Interviewer: The target is a Knr4/Smi1-like domain-containing protein from Gammaproteobacteria.

Target sequence: MDFDAFKELVEKTKNDHPVWFGMESDEIPDEAAVTEAEGKLGAELPADYINFIFEYGGGYFSFSNVFSLEERSDWNLVDLNYKYDAIRNGYVLISENGSGDFYGFKVVNGVCDSKIYFYDHEVETWQDSTHSNLFDYLEKFALSN

Starting minibinder: SEEARRKVLAELMEALAELNKLKKLTRGQKQQLLIELNAGLAAGVPEGHKAVEELREIIKKNQ

Predicted structure:
């Protein structure tokens, strides 16, 4: 799904299910915040992630979450990726399920792939997911019930 | 009816605004409450009212 289709789906979902968006998102960042985060991560973030956070901010997103660039957020992208040392393992974490699992981008030569990977905490491995981008992932886990 | 559903929805949205402000609950705890409240709302008007009352009690206890 591309970003324009995703935005249309979000607006429809907000109209049909306003309660799903009852939790307040994190602040929308500026371009300097993106540049700083990429510098600290040592990796370029995908356009899908950047488009998402400039539109929606991150943090809460319906039934899911997307790590944000808000400096003091409990879901700050840079803080969580340092906490779990995800870059050393070749990933950038961008969402969690609250049970110890993560979703993220694979890093290849300093650039994040758009595909979503899944970290299973029980087997302690990263696995392919069926989601080719962030918007397909969020359609499944945030915008459907 | 539809009027009763709108009233439950409005009350729920007001309570969610208060939940957003609570510092004693984690973001994960708040998100789990949202999932449970949505299930109550989807079950019907009486279940929606129960969900609102339960949320208000949780907010009161965690002020």
């Amino acid at each position: 799904m591309d970003f324009d289709a995703f935005k249309e789906l979000v607006e429809k979902t907000k109209n049909d299910h306003p309660v799903w968006f009852g939790m307040e998102s994190d602040e929308i960042p500026d371009e300097a915040a993106v540049t700083e985060a990429e510098g600290k991560l040592g990796a370029e973030l995908p356009a899908d992630y950047i488009n998402f956070i400039f539109e929606y901010g991150g943090g809460y997103f319906s039934f899911s979450n997307v790590f944000s660039l808000e400096e003091r957020s409990d879901w700050n992208l840079v803080d969580l990726n340092y906490k779990y040392d995800a870059i050393r393992n070749g990933y950038v974490l961008i969402s969690e399920n609250g049970s110890g699992d993560f979703y993220g981008f694979k890093v290849v030569n300093g650039v994040c792939d758009s595909k979503i990977y899944f970290y299973d905490h029980e087997v302690e491995t990263w696995q392919d997911s069926t989601h080719s981008n962030l918007f397909d992932y969020l359609e499944k886990f945030a915008l459907s019930n | 009816s539809e009027e009763a559903r709108r009233k439950v929805l409005a009350e729920l949205m007001e309570a969610l605004a208060e939940l957003n402000k609570l510092k004693k609950l984690t973001r994960g705890q708040k998100q789990q409450l949202l999932i449970e409240l949505n299930a109550g709302l989807a079950a019907g008007v009486p279940e929606g009212h129960k969900a609102v009352e339960e949320l208000r009690e949780i907010i009161k206890k965690n002020q």

Designer: All structures and binding effects here are computed predictions, not experimental measurements.

Interviewer: What does L34K do? Leu34, on the binder's second helix, rests against the target's Val19.

Designer: Predicted binding is far weaker, and the binder cannot be placed reliably. Lysine probably brings a charge into a greasy patch, where losing its surrounding water is costly.

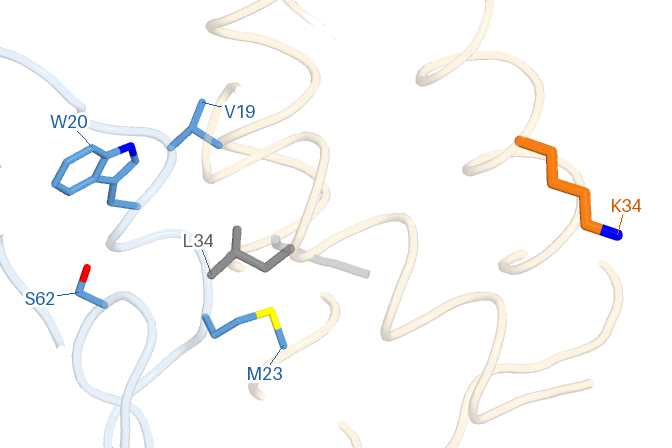
L34K overlaid on the parent's pose, with the old side chain gray, the new one orange and target Val19, Trp20 and Met23 blue. Only one of the repeated predictions is pictured each time, with dashes for its possible hydrogen bonds; the discussion ignores those that don't recur across predictions.

Interviewer: And replacing the same leucine through L34F?

Designer: This design ranks higher and becomes the parent. Phe34 lies against target Trp20, Met23, Ser62 and Phe63. The ring seems to fill this largely hydrophobic pocket well enough to outweigh losses elsewhere, including binder Asn38's hydrogen bond to Trp20.

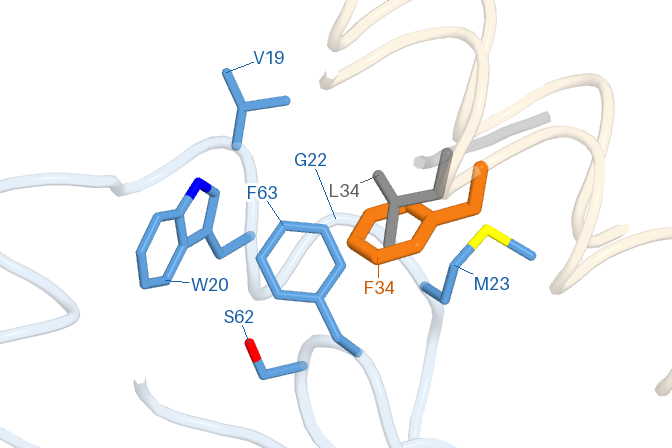
L34F among target Trp20, Met23, Ser62 and Phe63.

Interviewer: What about R27Q? Arg27, early in the second helix, forms a salt bridge with target Asp26, hydrogen-bonds to Ser73 and contacts Tyr60, Asp74 and Trp75.

Designer: The modelled interface improves greatly, so the edit is kept. Gln27 retains the packing, hydrogen-bonds to Asp26 and Ser73, and adds bonds with Asp74, including to its backbone. These target loops apparently value well-placed hydrogen bonds over a positive charge. Binder Gln31 also gains contact with Trp75.

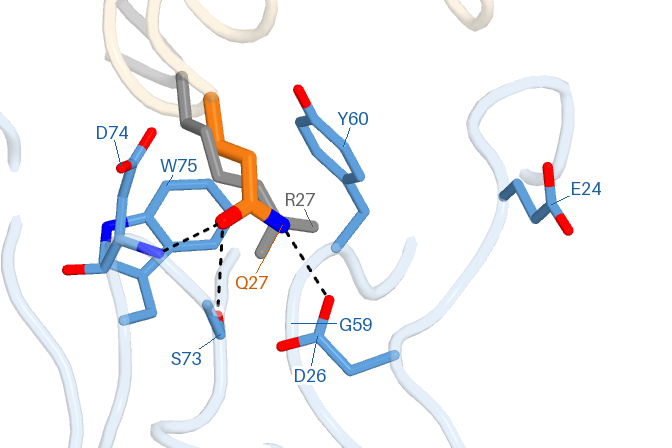
R27Q beside target Asp26, Tyr60, Ser73, Asp74 and Trp75.

Interviewer: Suppose that hydrogen-bonding glutamine becomes isoleucine, Q27I.

Designer: It scores far below the parent. Ile27 still touches target Tyr60, Asp74 and Trp75, but its side chain cannot hydrogen-bond, suggesting that packing alone is insufficient. Binder Asn20 also loses its bonds to the target backbone at Gly22 and Glu24.

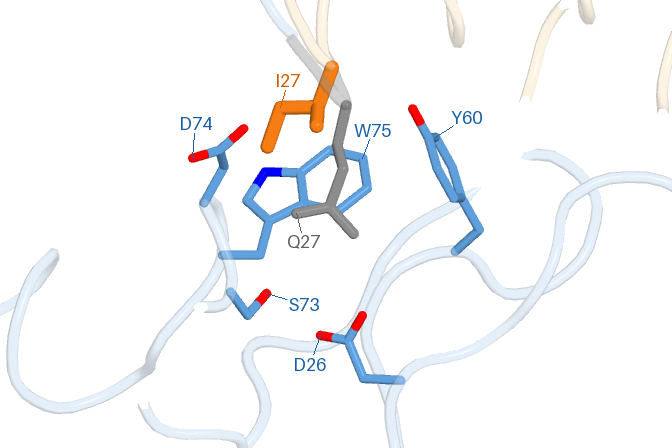
Q27I with target Asp26, Tyr60, Ser73 and Asp74.

Interviewer: How does N38Q fare? Asn38, further along the second helix, leans on target Phe63.

Designer: The ranking is about level, so Asn38 stays. The longer amide keeps that contact and reaches the backbone of target Val19, but the hydrogen bond may merely replace one with water.

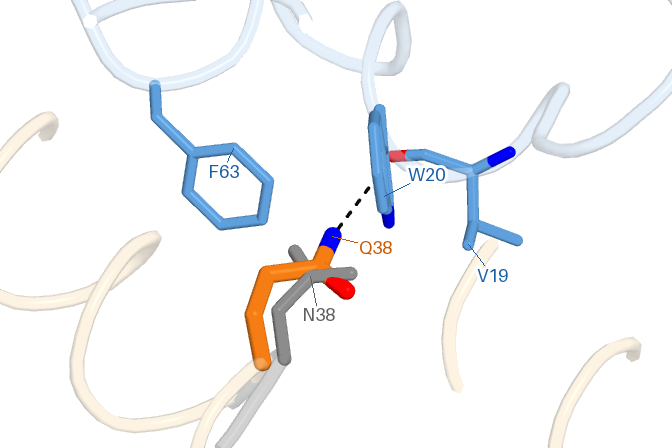
N38Q near target Val19, Trp20 and Phe63.

Interviewer: And F34S, at the ring lying between target Trp20, Met23, Ser62 and Phe63?

Designer: The calculation heavily disfavors it and finds no dependable binding arrangement. A small polar serine presumably leaves the pocket unfilled.

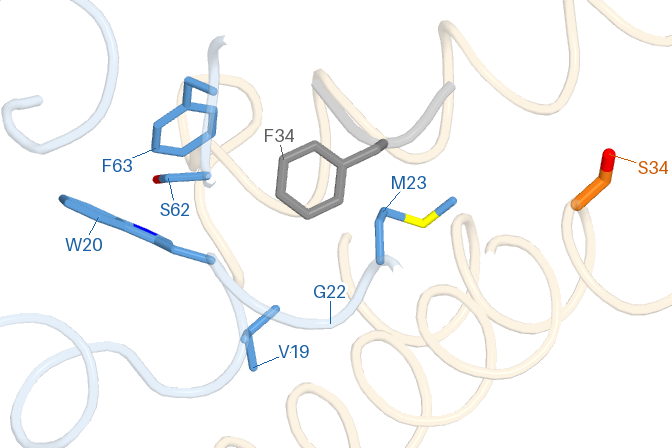
F34S overlaid on the parent's pose, with target Trp20, Met23 and Phe63.

Interviewer: What about methionine in that pocket, F34M?

Designer: Predicted binding is much weaker. Met34 reaches target Met23 and Phe63 but misses Trp20 and Ser62. Hydrophobicity alone seems inadequate, since neither leucine nor methionine offers the ring's broad, rigid face.

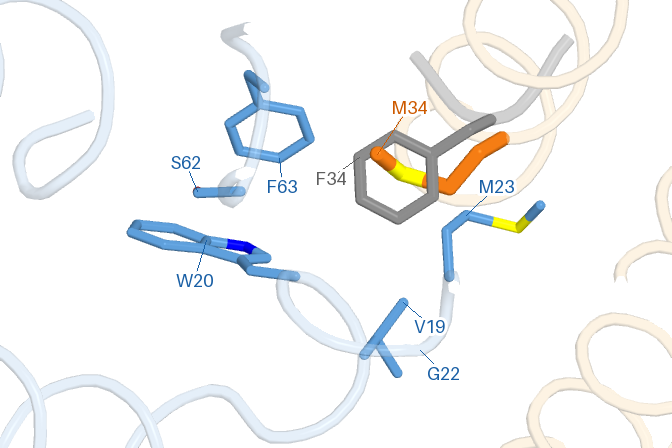
F34M among target Trp20, Met23, Ser62 and Phe63.

Interviewer: Thr26, in the binder's loop before the second helix, only grazes target Tyr60 and Asp74. What does T26S do?

Designer: It scores about the same and is not kept. Serine is equally peripheral, so threonine's methyl group probably contributes little.

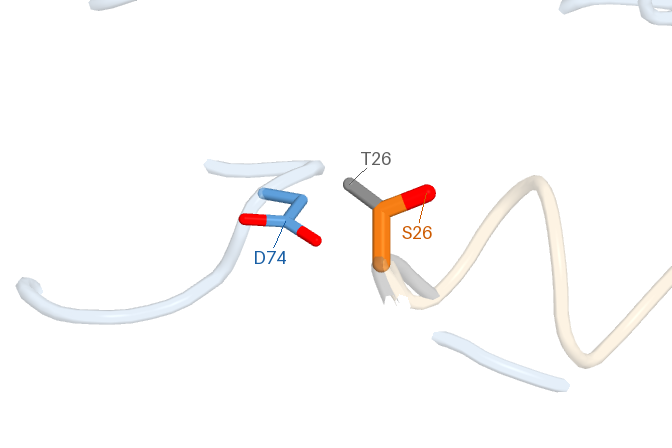
T26S beside target Asp74.

Interviewer: Take K30Y with Q31S, both on the second helix. Lys30 lies against target Met23 and Tyr60. Gln31 contacts Tyr60 and Trp75, and hydrogen-bonds to Asn65 and the Ser64 backbone.

Designer: The design ranks far lower, with no trustworthy placement on the target. Tyrosine might crowd the interface, and serine might be too short for glutamine's bonds, but their effects cannot be separated.

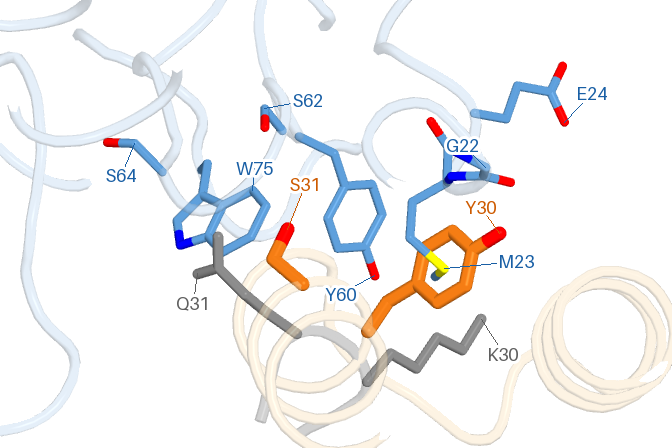
K30Y and Q31S overlaid on the parent's pose, with target Met23, Tyr60, Ser64 and Trp75.

Interviewer: What about L9N with L12A, on the first helix? Leu9 barely reaches target Val19, while Leu12 sits against it.

Designer: Predicted binding is stronger, and both edits enter the parent. The roles switch: Asn9 now rests on Val19 and Ala12 hardly meets it. These contacts don't explain the gain, and neither edit can be credited alone.

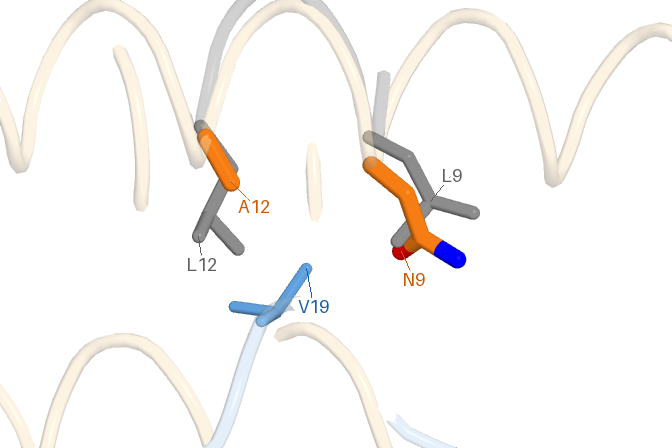
L9N and L12A around target Val19.

Interviewer: Returning to binder Asn38 and its contact with target Phe63, how does N38V compare?

Designer: It is roughly a tie, leaving the parent unchanged. Valine also touches Phe63, and binder Gln31 gains a bond to that residue's backbone. Position 38 evidently has no need for an amide here.

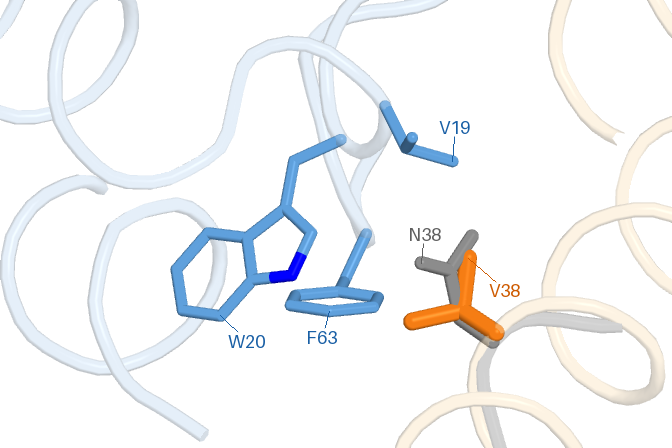
N38V near target Val19, Trp20 and Phe63.

Interviewer: And A12W with Q27S? Ala12 skims target Val19, while Gln27 bonds with Asp26, Ser73 and Asp74.

Designer: The modelled interface deteriorates. Trp12 packs against Val19 and Ser27 bonds to Asp74, but the links to Asp26 and Ser73 disappear, as does binder Asn20's hold on the target backbone. Serine may be too short to span the site, though tryptophan could share the blame.

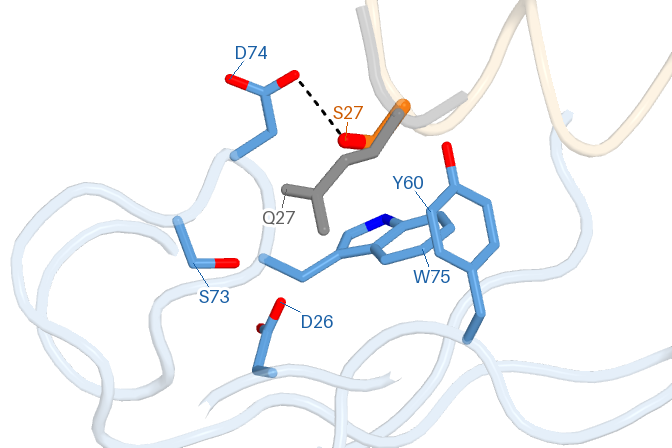
Q27S with target Asp26, Ser73 and Asp74.

Interviewer: Gly28, on the second helix, scarcely meets target Trp75. What happens with G28K?

Designer: Predicted binding is essentially unchanged, and glycine stays. Lys28 forms a salt bridge with target Glu96 and touches Gly98. The cost of restraining and partly dehydrating a flexible lysine may cancel the attraction.

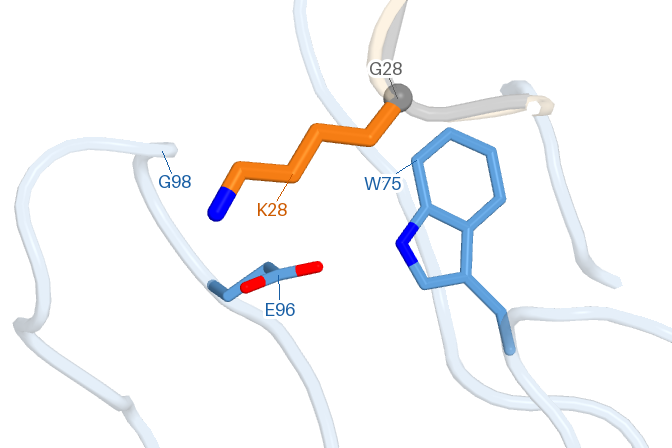
G28K with target Trp75, Glu96 and Gly98.

Interviewer: What about A42L, further down that helix, where alanine just brushes target Asn145?

Designer: It ranks alongside the parent and is not adopted. Leucine makes similarly faint contact, so the extra bulk seems to find nothing to fill.

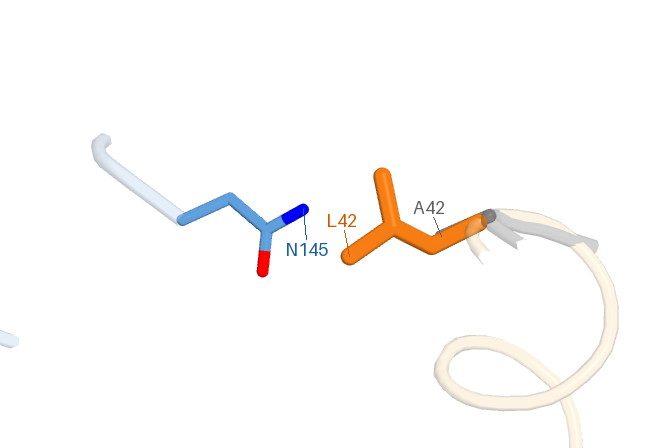
A42L beside target Asn145.

Interviewer: Suppose Q27R and F34M come together, changing the glutamine at target Asp26 and Asp74 and the ring beside Trp20.

Designer: The pair scores below the parent. Arg27 regains the Asp26 salt bridge but lacks the Asp74 hydrogen bonds, and Met34 loses target Trp20 and Ser62. Both probably contribute, given the single-edit comparisons. New contacts from binder Ala12 and Asn38 to target Val19 may soften the drop.

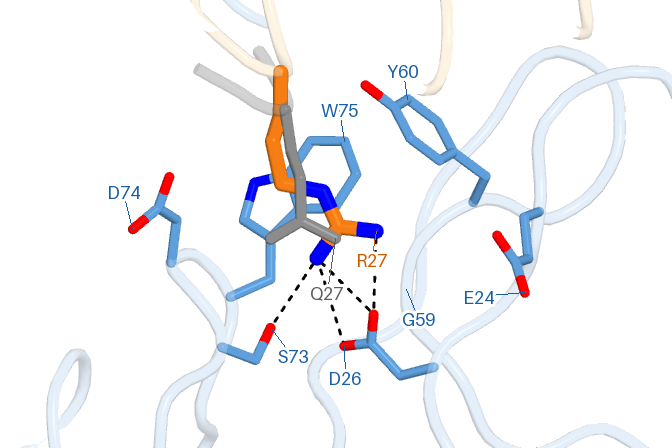
Q27R beside target Asp26, Tyr60, Ser73 and Asp74.

Interviewer: How about A12E with Q27F, again at the alanine near target Val19 and the glutamine bonded to Asp26 and Ser73?

Designer: This is strongly disfavored by the calculation. Glu12 touches Val19, and Phe27 lies against target Tyr60, Ser73, Asp74 and Trp75 without side-chain hydrogen bonds. Their loss is a likely cause, as with isoleucine, although the glutamate's effect is not isolated.

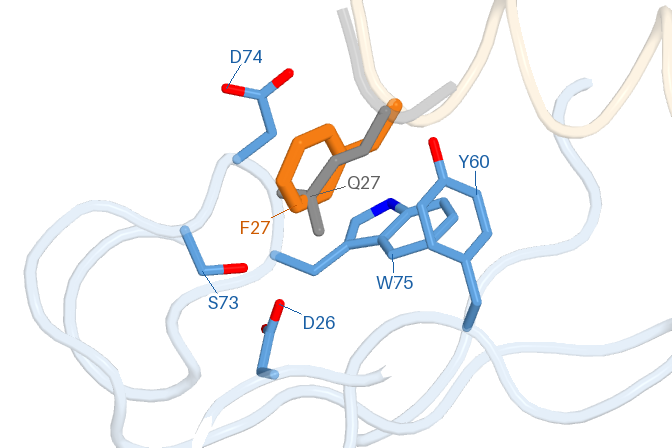
Q27F among target Tyr60, Ser73, Asp74 and Trp75.

Interviewer: Met13, on the first helix, covers target Pro18, Val19 and Gly22. What does M13W do?

Designer: The ranking hardly moves, so methionine remains. Tryptophan covers the same residues, suggesting a surface that accepts more bulk without rewarding it.

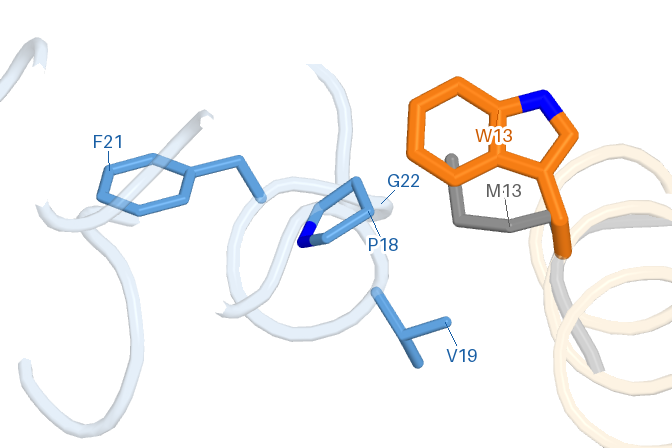
M13W against target Pro18, Val19 and Gly22.

Interviewer: And M13I at that same methionine, together with L41I, where the second helix's Leu41 meets target Val19?

Designer: Predicted binding is about equal, and neither edit is kept. Ile13 holds Pro18 and Val19 but loses Gly22, while Ile41 draws back from Val19. Binder Ala12 now contacts that valine, perhaps compensating.

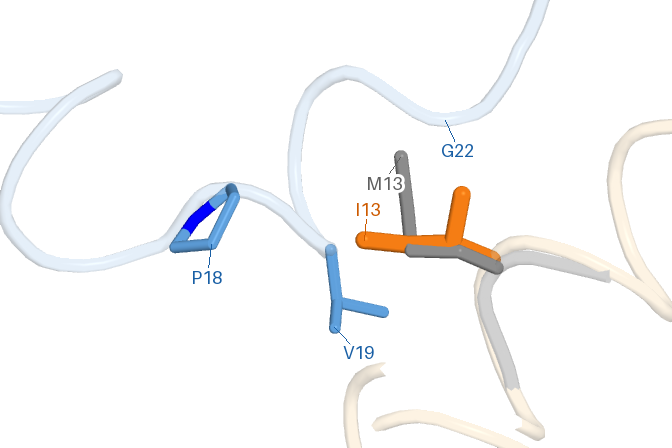
M13I against target Pro18, Val19 and Gly22.

Interviewer: What about Q27F with K30M? Gln27 bonds to target Asp26, Ser73 and Asp74, and Lys30 rests on Met23 and Tyr60.

Designer: The design ranks lower. Phe27 sits differently, keeping target Tyr60 and Trp75 while reaching Asn65, Glu96, Asn97 and Gly98. Met30 retains only Tyr60, and binder Asn20 loses its bonds to the target backbone. The new packing probably fails to repay the lost hydrogen bonds, but each edit's share is unclear.

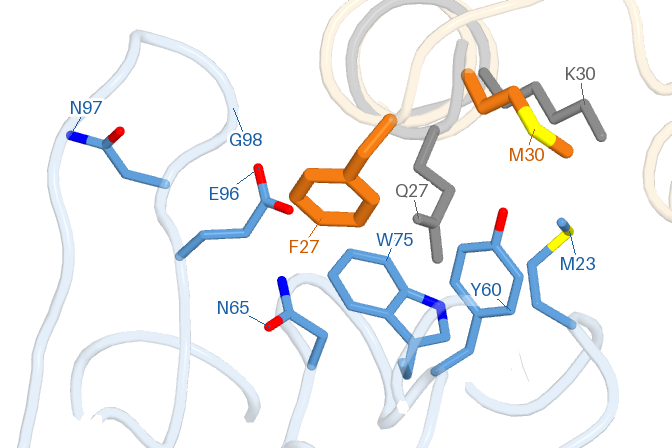
Q27F and K30M, with the parent overlaid on the new pose, near target Met23, Tyr60, Trp75 and Glu96.

Interviewer: Which design ranks highest overall?

Designer: The one carrying L9N, L12A, R27Q and L34F. It scores far above the start, and its interface is predicted with confidence.

Its sequence: SEEARRKVNAEAMEALAELNKLKKLTQGQKQQLFIELNAGLAAGVPEGHKAVEELREIIKKNQ

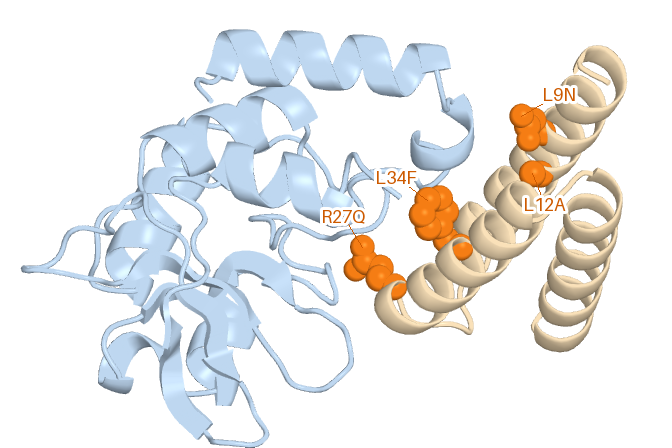
The whole final complex, with the target pale blue, the binder pale orange and side chains that differ from the start as orange spheres.

Interviewer: So what does this target want from a binder?

Designer: The predictions favor two anchors on the binder's second helix. At position 34, they favor phenylalanine's aromatic ring against target Trp20, Met23, Ser62 and Phe63. At 27, they favor glutamine, a neutral amide with the reach to bond with Asp26, Ser73 and Asp74.

Around these, the top design keeps binder Lys30 and Gln31 against target Tyr60, and binder Asn20 bonded to the target backbone, though their individual importance is untested. Asn9 and Ala12 are favored as a pair. Binder positions 13, 26, 28, 38, 41 and 42 tolerate the edits tried, with no clear gain even from an added salt bridge.

The predictions argue against charged, small or aliphatic side chains at 34, against arginine or hydrophobic ones at 27, and against combining Tyr30 with Ser31.